# Mutating a helical minibinder against a carboxymuconolactone decarboxylase family protein

A largely helical surface that mixes aromatic and aliphatic side chains with charged ones poses a chemical problem: a binder must cover the nonpolar groups without leaving their polar neighbors short of partners. The site studied here was such a surface, on a carboxymuconolactone decarboxylase family protein from Candidatus Methanoliparum.

Target sequence: MSEINSIFERIKGYYGIIPLIFQTLSRNPDLFEAYFEKSQALIVNSLSSNLSFEEIELISIGAAAALGSEHCLETHIKILKDHDIDKEKVFNAILLGSMIAETSSLSKSLRIFEEVYNRT

Starting 93-residue minibinder: NKLLAKKKEKLTKKLKKKAEKLIDEVEEQLAEDEEAGVSSGSESARKRKRKLDKLASARLNASPIKMALDDPKYAAPLQKVLERITKAVKKMQ

Predicted complex (target, then binder):
């Protein structure tokens, strides 16, 4: 009980809010703790391999933009805004992620188009 | 996990050292500007923006480490550095 509350305060300090995924998972304390520790290990391992936290957040923004995940996108943009990170970096991360989604969709569609027209 | 704790400690020391050096550079620049009477110029403004960007990045990089640290021996000194960075950012804006 107090362990979960301590983790909530750490999460709120990190994100500024408590993201929905953590609120939902808190009904299952073991799952909540496992998910939180996995995310922490991933962040620490990324930092140890010379990905800065700024780069980690920009990658997350690109992924959220590509997936169309509005809540995740807002959360990660707010983190960078609240830390005074240049908004042009955030804008470009959104554009890059969105371009990957467009390219993926177009590539799949054109492959099917070629397959249909090349059937003999 | 003891390997993860060692990585957190190493990252904390690296971040603290880097941030303190950057803050010293900013404080020196502000003192030089005040002595010379220079408050704005296109080259001086670009130098300030570059240092602001570095300070913002340093502050952001500390957030996951601060959140992960339970040990006040490391958390309290890092918090002091973060407070200095915040003040420096406000002075340069």
């Amino acid at each position: 009980m107090s362990e979960i509350n301590s983790i909530f305060e750490r999460i709120k300090g990190y994100y500024g809010i408590i993201p929905l995924i953590f609120q939902t998972l808190s009904r299952n304390p073991d799952l909540f703790e496992a998910y939180f520790e996995k995310s922490q290990a991933l962040i620490v391992n990324s930092l140890s391999s010379n990905l800065s936290f700024e780069e980690i957040e920009l990658i997350s923004i690109g992924a959220a933009a590509a997936l169309g995940s509005e809540h995740c996108l807002e959360t990660h943009i707010k983190i960078l805004k609240d830390h005074d990170i240049d908004k042009e970096k955030v804008f470009n991360a959104i554009l890059l992620g969105s371009m990957i989604a467009e390219t993926s969709s177009l590539s799949k569609s054109l492959r099917i188009f070629e397959e249909v027209y090349n059937r003999t | 996990n003891k390997l993860l704790a060692k990585k957190k400690e190493k990252l904390t020391k690296k971040l603290k050292k880097k941030a303190e050096k950057l803050i010293d550079e900013v404080e020196e620049q502000l003192a030089e500007d005040e002595e010379a009477g220079v408050s704005s110029g296109s080259e001086s403004a670009r130098k300030r923006k570059r240092k602001l960007d570095k300070l913002a990045s340093a502050r952001l990089n500390a957030s996951p480490i601060k959140m992960a640290l339970d040990d006040p021996k490391y958390a309290a000194p890092l918090q002091k550095v973060l407070e200095r960075i915040t003040k420096a950012v406000k002075k340069m804006q």

All structures and effects on binding came from computation, and none was measured. Each round mutated the reference, meaning the best design so far. Residues belong to the binder unless assigned to the target.

In the starting model, helix 1 lay against target V44, N45 and L47. Along helix 2, R59 formed a salt bridge with target D84, L60 sat among target F53, E54, L80, H83 and I85, and P64 and M67 met target Y14.

## Round 1

N to S at position 61 was predicted to bind worse. N61, in helix 2, had hydrogen-bonded to the backbone of target F53, and the variant could not be placed reliably. Serine may have been too short to reach that backbone.

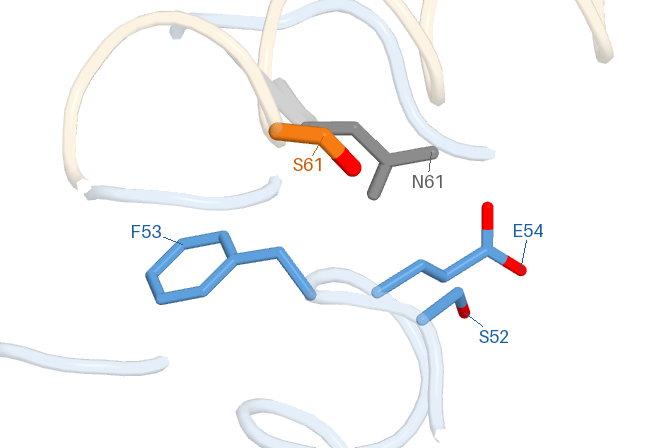
N to S at position 61 near target S52, F53 and E54, with the old side chain gray, the new one orange and target residues blue. These views use one predicted model apiece and draw its polar contacts as dashes; the description keeps to bonds found in a majority of the models.

## Round 2

L to N at position 4 with M to E at position 67 was strongly disfavored by the calculation. L4 in helix 1 had touched target V44, while M67 had rested against target R10 and Y14. No dependable pose emerged. Both mutations made a nonpolar contact residue polar, so either could have been responsible.

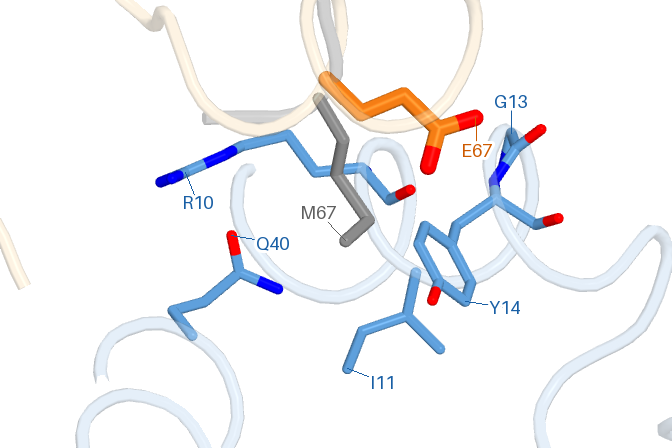
M to E at position 67, overlaid on the reference pose near target R10, G13 and Y14.

## Round 3

P to A at position 64 ranked far higher and became the reference. Proline had contacted target Y14 and F53, whereas alanine kept only the latter. The binder shifted: N61 reached target S52, M67 traded target R10 for G13, and the A68 backbone hydrogen-bonded to target Y14. Removing proline, which lacks a backbone NH, plausibly let helix 2 settle more favorably.

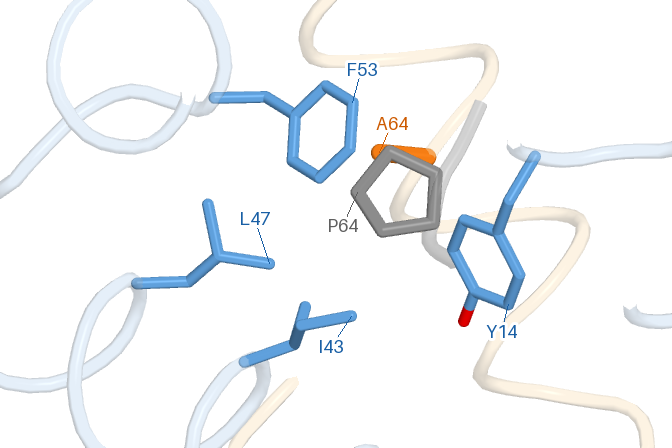
P to A at position 64 beside target Y14, I43, L47 and F53.

## Round 4

A to N at position 64, Y to I at position 74 and V to T at position 81 greatly reduced predicted binding. A64 had contacted target F53. In helix 3, Y74 had met target Q40, A41 and V44, and V81 had met target L47. The variant's placement was uncertain, but added polarity beside hydrophobic residues and loss of the tyrosine ring were both possible causes.

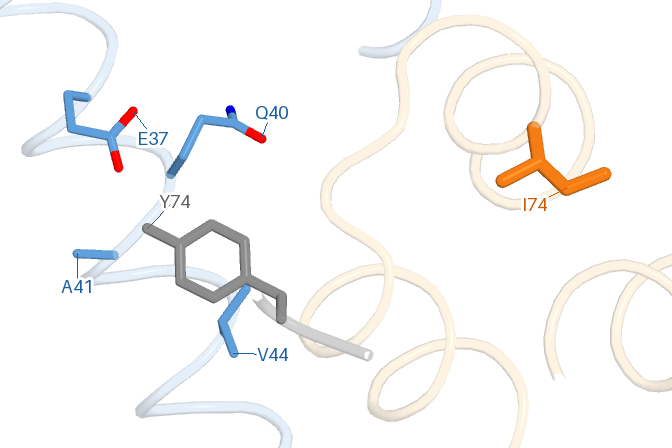
Y to I at position 74, overlaid on the reference pose near target Q40, A41 and V44.

## Round 5

A to L at position 68 with P to K at position 77 ranked far lower. Leucine reached target Q40, I43 and F53, but the binder moved, and S57 and N61 lost their hydrogen bonds to target E54 and F53. Position 77, in helix 3, lost contact with target V44. The bulkier leucine may have displaced helix 2, although its effect was not isolated.

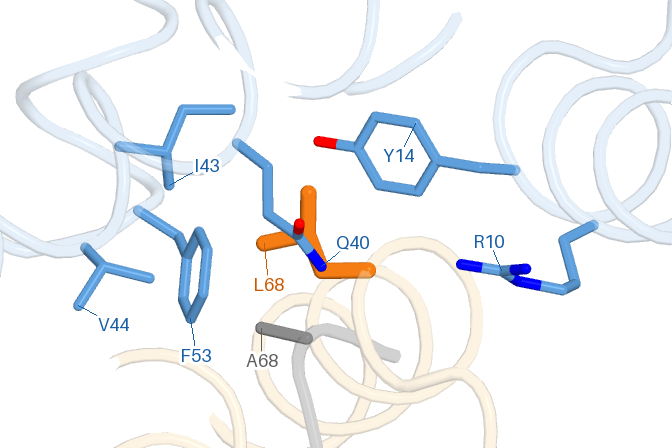
A to L at position 68 among target Y14, Q40, I43 and F53.

## Round 6

N to D at position 61, S to K at position 63 and P to K at position 77 improved predicted binding, and all were carried forward. D61 preserved the contacts with target S52 and the F53 backbone, where a carboxylate could serve as a strong hydrogen-bond acceptor. Position 63, previously unengaged, now touched target Y14 and hydrogen-bonded to target H83. K77 stayed against target V44 and added a hydrogen bond to target N45. The gain could not be assigned to any one mutation.

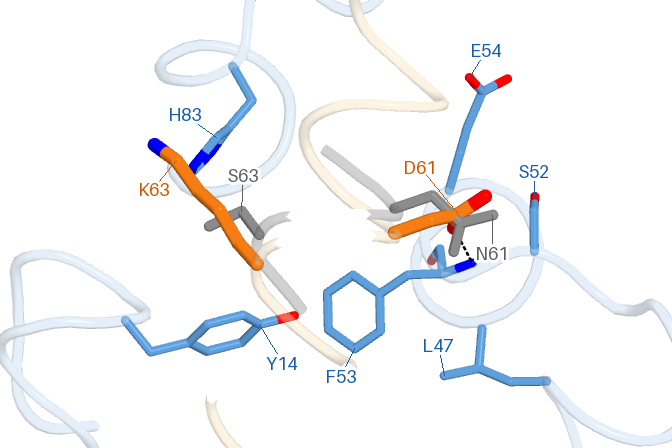
N to D at position 61 and S to K at position 63 near target Y14, S52, F53 and H83.

## Round 7

D to S at position 71, K to L at position 73 and L to R at position 78 were predicted to bind much worse in combination. Loop position 71 and helix 3 position 73 had no stable target contact before or after. R78 remained against target V44, so placing a charge on that nonpolar side chain was a plausible cost. K63 also lost its hydrogen bond to target H83.

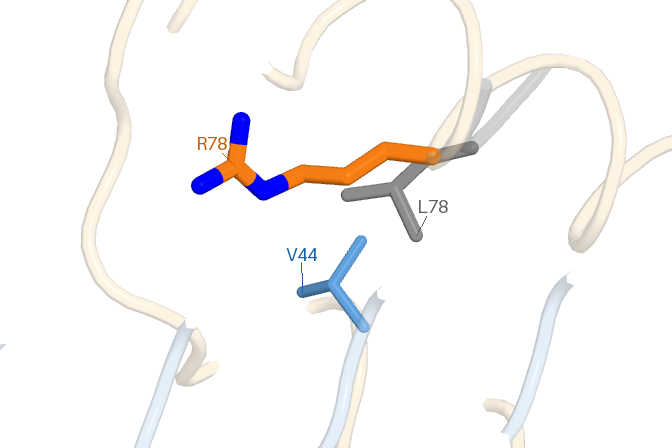
L to R at position 78 beside target V44.

## Round 8

L to Y at position 60 with Y to M at position 74 was heavily disfavored by the calculation. Y60 kept leucine's contacts and extended to target E54, E57 and L80, but K63 lost hold of target H83. M74 retained target V44 while losing target A41. Crowding around position 60 or reduced coverage by helix 3 could have explained the decline.

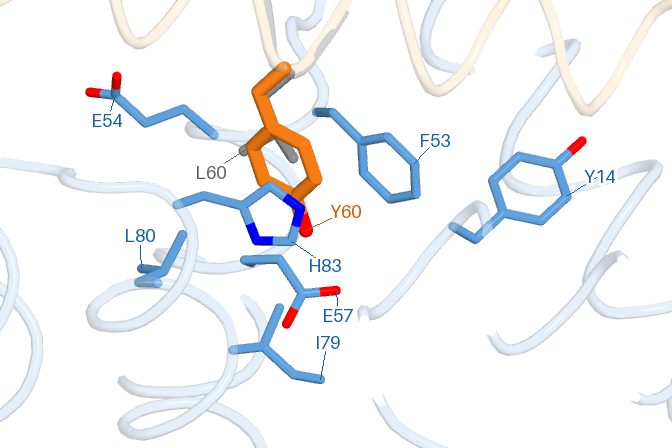
L to Y at position 60 among target F53, E54, E57, L80 and H83.

## Round 9

R to H at position 59 with L to I at position 78 ranked far lower. R59 had bonded to target D84 and the H83 backbone, and L78 had leaned on target V44. Without a trustworthy pose, the cause remained unclear. Isoleucine's branching near the backbone may have suited helix 3 less well, but histidine could also have contributed.

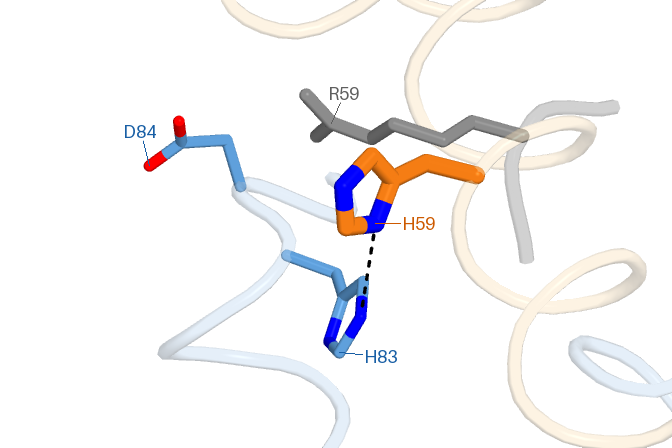
R to H at position 59 near target H83 and D84.

## Round 10

R to K at position 59 with A to V at position 64 was favored by the calculation and gave the new reference. K59 gave up arginine's bonds to target H83 and D84, and the K63 hydrogen bond also disappeared. V64 spanned both target Y14 and F53, while the A68 backbone regained the bond to target Y14 that it had lost in round 6. Fuller nonpolar contact with the aromatic pair may have outweighed the polar losses.

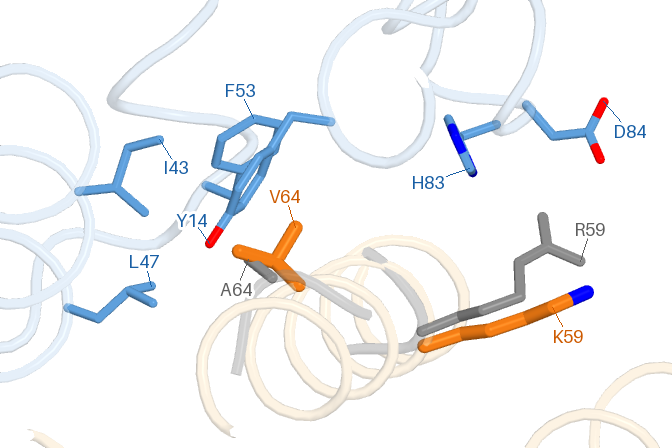
A to V at position 64 and R to K at position 59 with target Y14, F53, H83 and D84.

## Round 11

D to N at position 61 with M to K at position 67 sharply reduced predicted binding. D61 had engaged target S52 and F53, and M67 had covered target G13 and Y14. The variant yielded no reliable pose. Because earlier references had accommodated N61, the new charge at position 67 was the likelier cause.

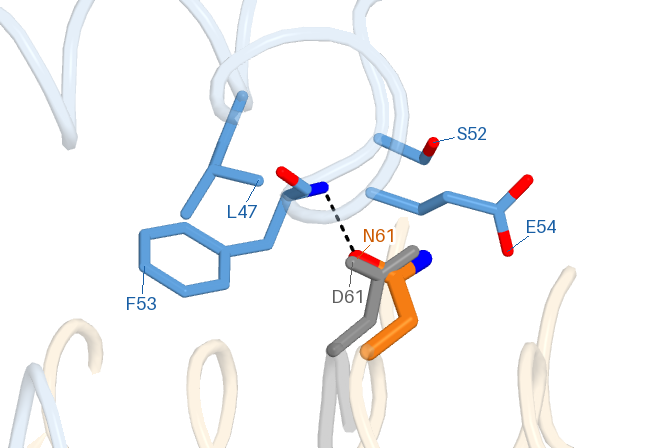
D to N at position 61 near target L47, S52, F53 and E54.

## Round 12

A to P at position 68 with D to N at position 71 was predicted to bind much worse. P68 touched target Q40 and V44 but lacked alanine's backbone hydrogen bond to target Y14, and it may have distorted helix 2. N71 removed a negative charge near target E37, yet any benefit did not rescue the pair.

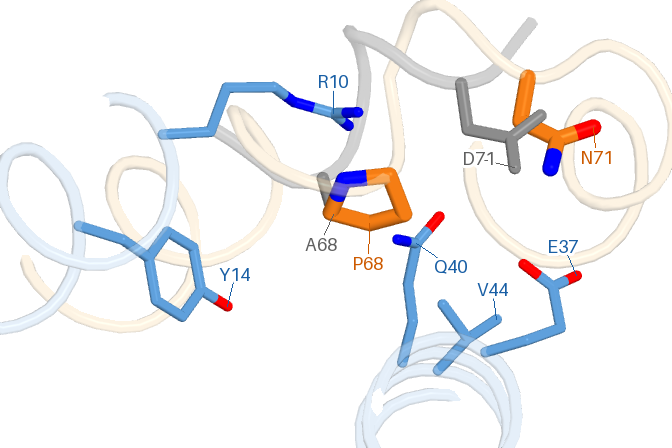
A to P at position 68 and D to N at position 71 near target Y14, E37, Q40 and V44.

## Round 13

K to S at position 63 ranked far lower. Both side chains only grazed target H83, so local contacts did not explain the result. The binder did shift, bringing L11 and L15 onto target V44 while A68, D70 and Y74 lost contacts with target Y14, R10 and Q40, respectively.

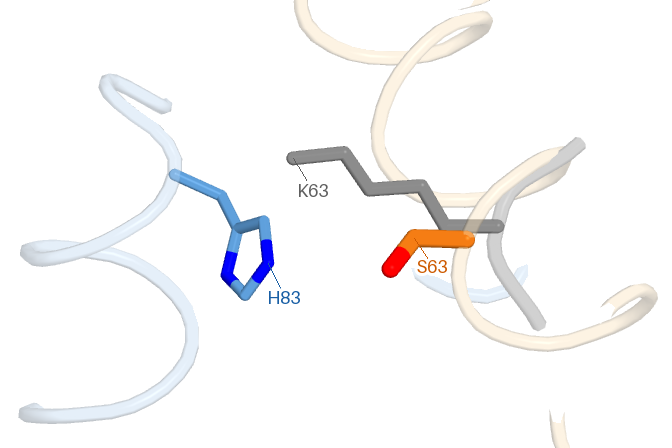
K to S at position 63 beside target H83.

## Round 14

A to N at position 68 with Y to S at position 74 reduced predicted binding. N68 hydrogen-bonded to target Q40 as well as Y14, while S74 kept target V44 but lost target Q40. The added polar bond may not have repaid the loss of tyrosine's broad surface.

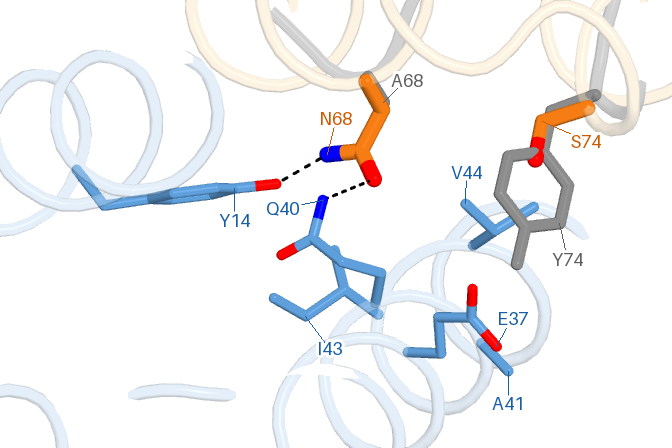
A to N at position 68 and Y to S at position 74 near target Y14, Q40 and V44.

## Round 15

K to M at position 63 with A to K at position 68 was strongly disfavored by the calculation. M63 made fuller contact with target H83. K68 lay against target Y14 and I43 and hydrogen-bonded to target Q40, replacing alanine's backbone bond. Partial burial of the new charge or removal of K63 may have cost more than these contacts gained.

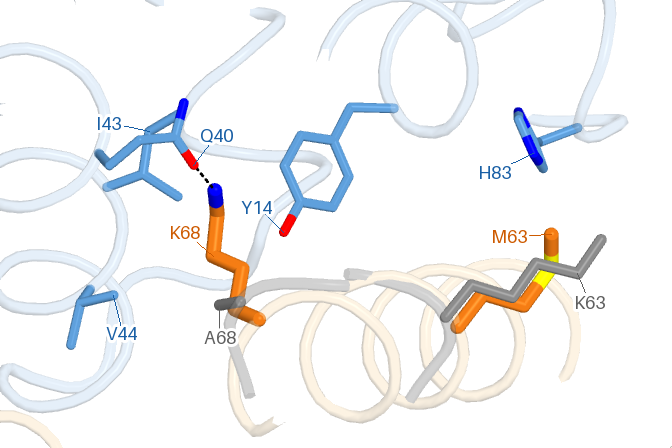
A to K at position 68 and K to M at position 63 with target Y14, Q40, I43 and H83.

## Round 16

D to P at position 70 with K to R at position 73 ranked far lower. D70 had touched target R10 and K73 had formed a salt bridge with target E37, but neither replacement held a contact. The binder shifted, and Y74 left target Q40 and V44. Proline may have disturbed the end of helix 2.

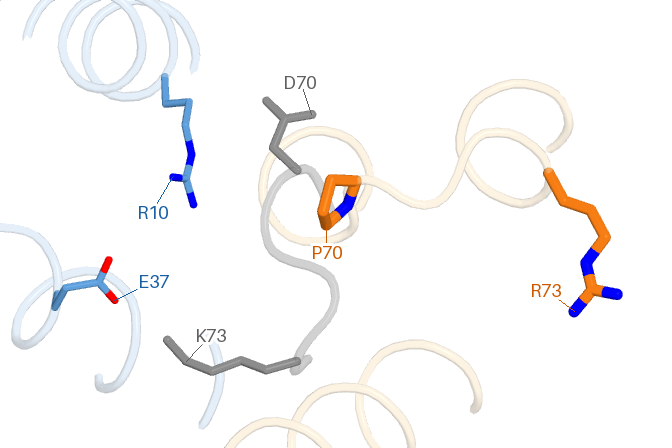
D to P at position 70 and K to R at position 73 near target R10 and E37.

## Round 17

D to E at position 61, D to N at position 70 and K to P at position 77 reduced predicted binding. E61 kept aspartate's contacts and also reached target L47, and N70 stayed against target R10. P77 lacked lysine's hydrogen bond to target N45, and A68 lost its bond to target Y14. These losses may have accounted for the decline.

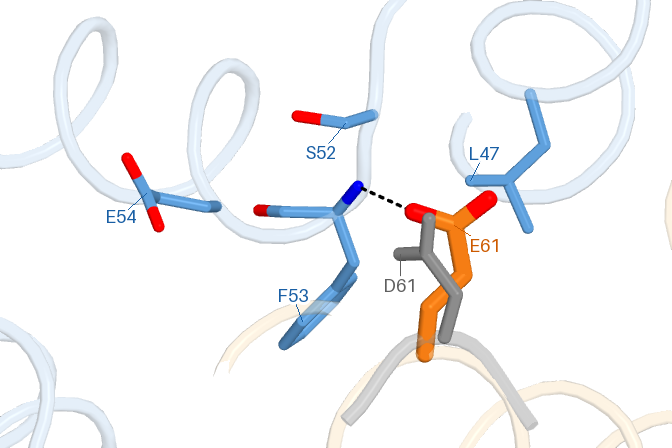
D to E at position 61 near target L47, S52, F53 and E54.

## The final design

The round 10 design was the best overall, ranking far above the start with a confidently predicted interface. It carried R to K at position 59, N to D at position 61, S to K at position 63, P to V at position 64 and P to K at position 77.

Final sequence: NKLLAKKKEKLTKKLKKKAEKLIDEVEEQLAEDEEAGVSSGSESARKRKRKLDKLASAKLDAKVIKMALDDPKYAAKLQKVLERITKAVKKMQ

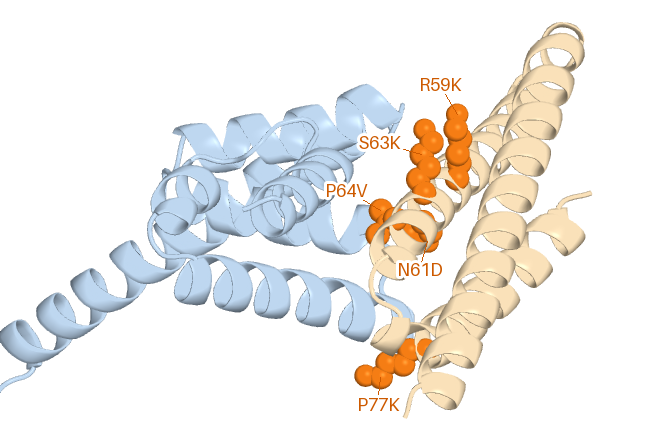
The final complex, with the target pale blue, the binder pale orange and side chains that differ from the start as orange spheres.

## What the predictions favored

The predictions favored an interface carried by helices 2 and 3. On helix 2, they preferred medium-sized nonpolar side chains: L60 against target F53, H83 and I85, V64 across target Y14 and F53, and M67 over target G13 and Y14. Alongside these sat D61, bonded to the target F53 backbone, and a small A68, whose backbone bonded to target Y14. On helix 3, Y74, K77 and L78 covered target V44, and V81 met target L47. Polar partners bordered these patches, with K49, S57, K73, K77 and R84 pairing with target D86, E54, E37, N45 and N50, respectively.

Single mutations gave the clearest evidence, arguing against proline at position 64 and serine at position 61, and for lysine over serine at position 63 despite its faint contact. Combined mutations suggested, less firmly, avoiding charge at positions 67 and 78, larger residues at positions 60 and 68, proline at positions 68 and 70, and replacement of Y74. Variants that gained contacts often ranked lower, and the calculation generally preferred side chains that fitted the nonpolar patches while preserving the nearby backbone hydrogen bonds.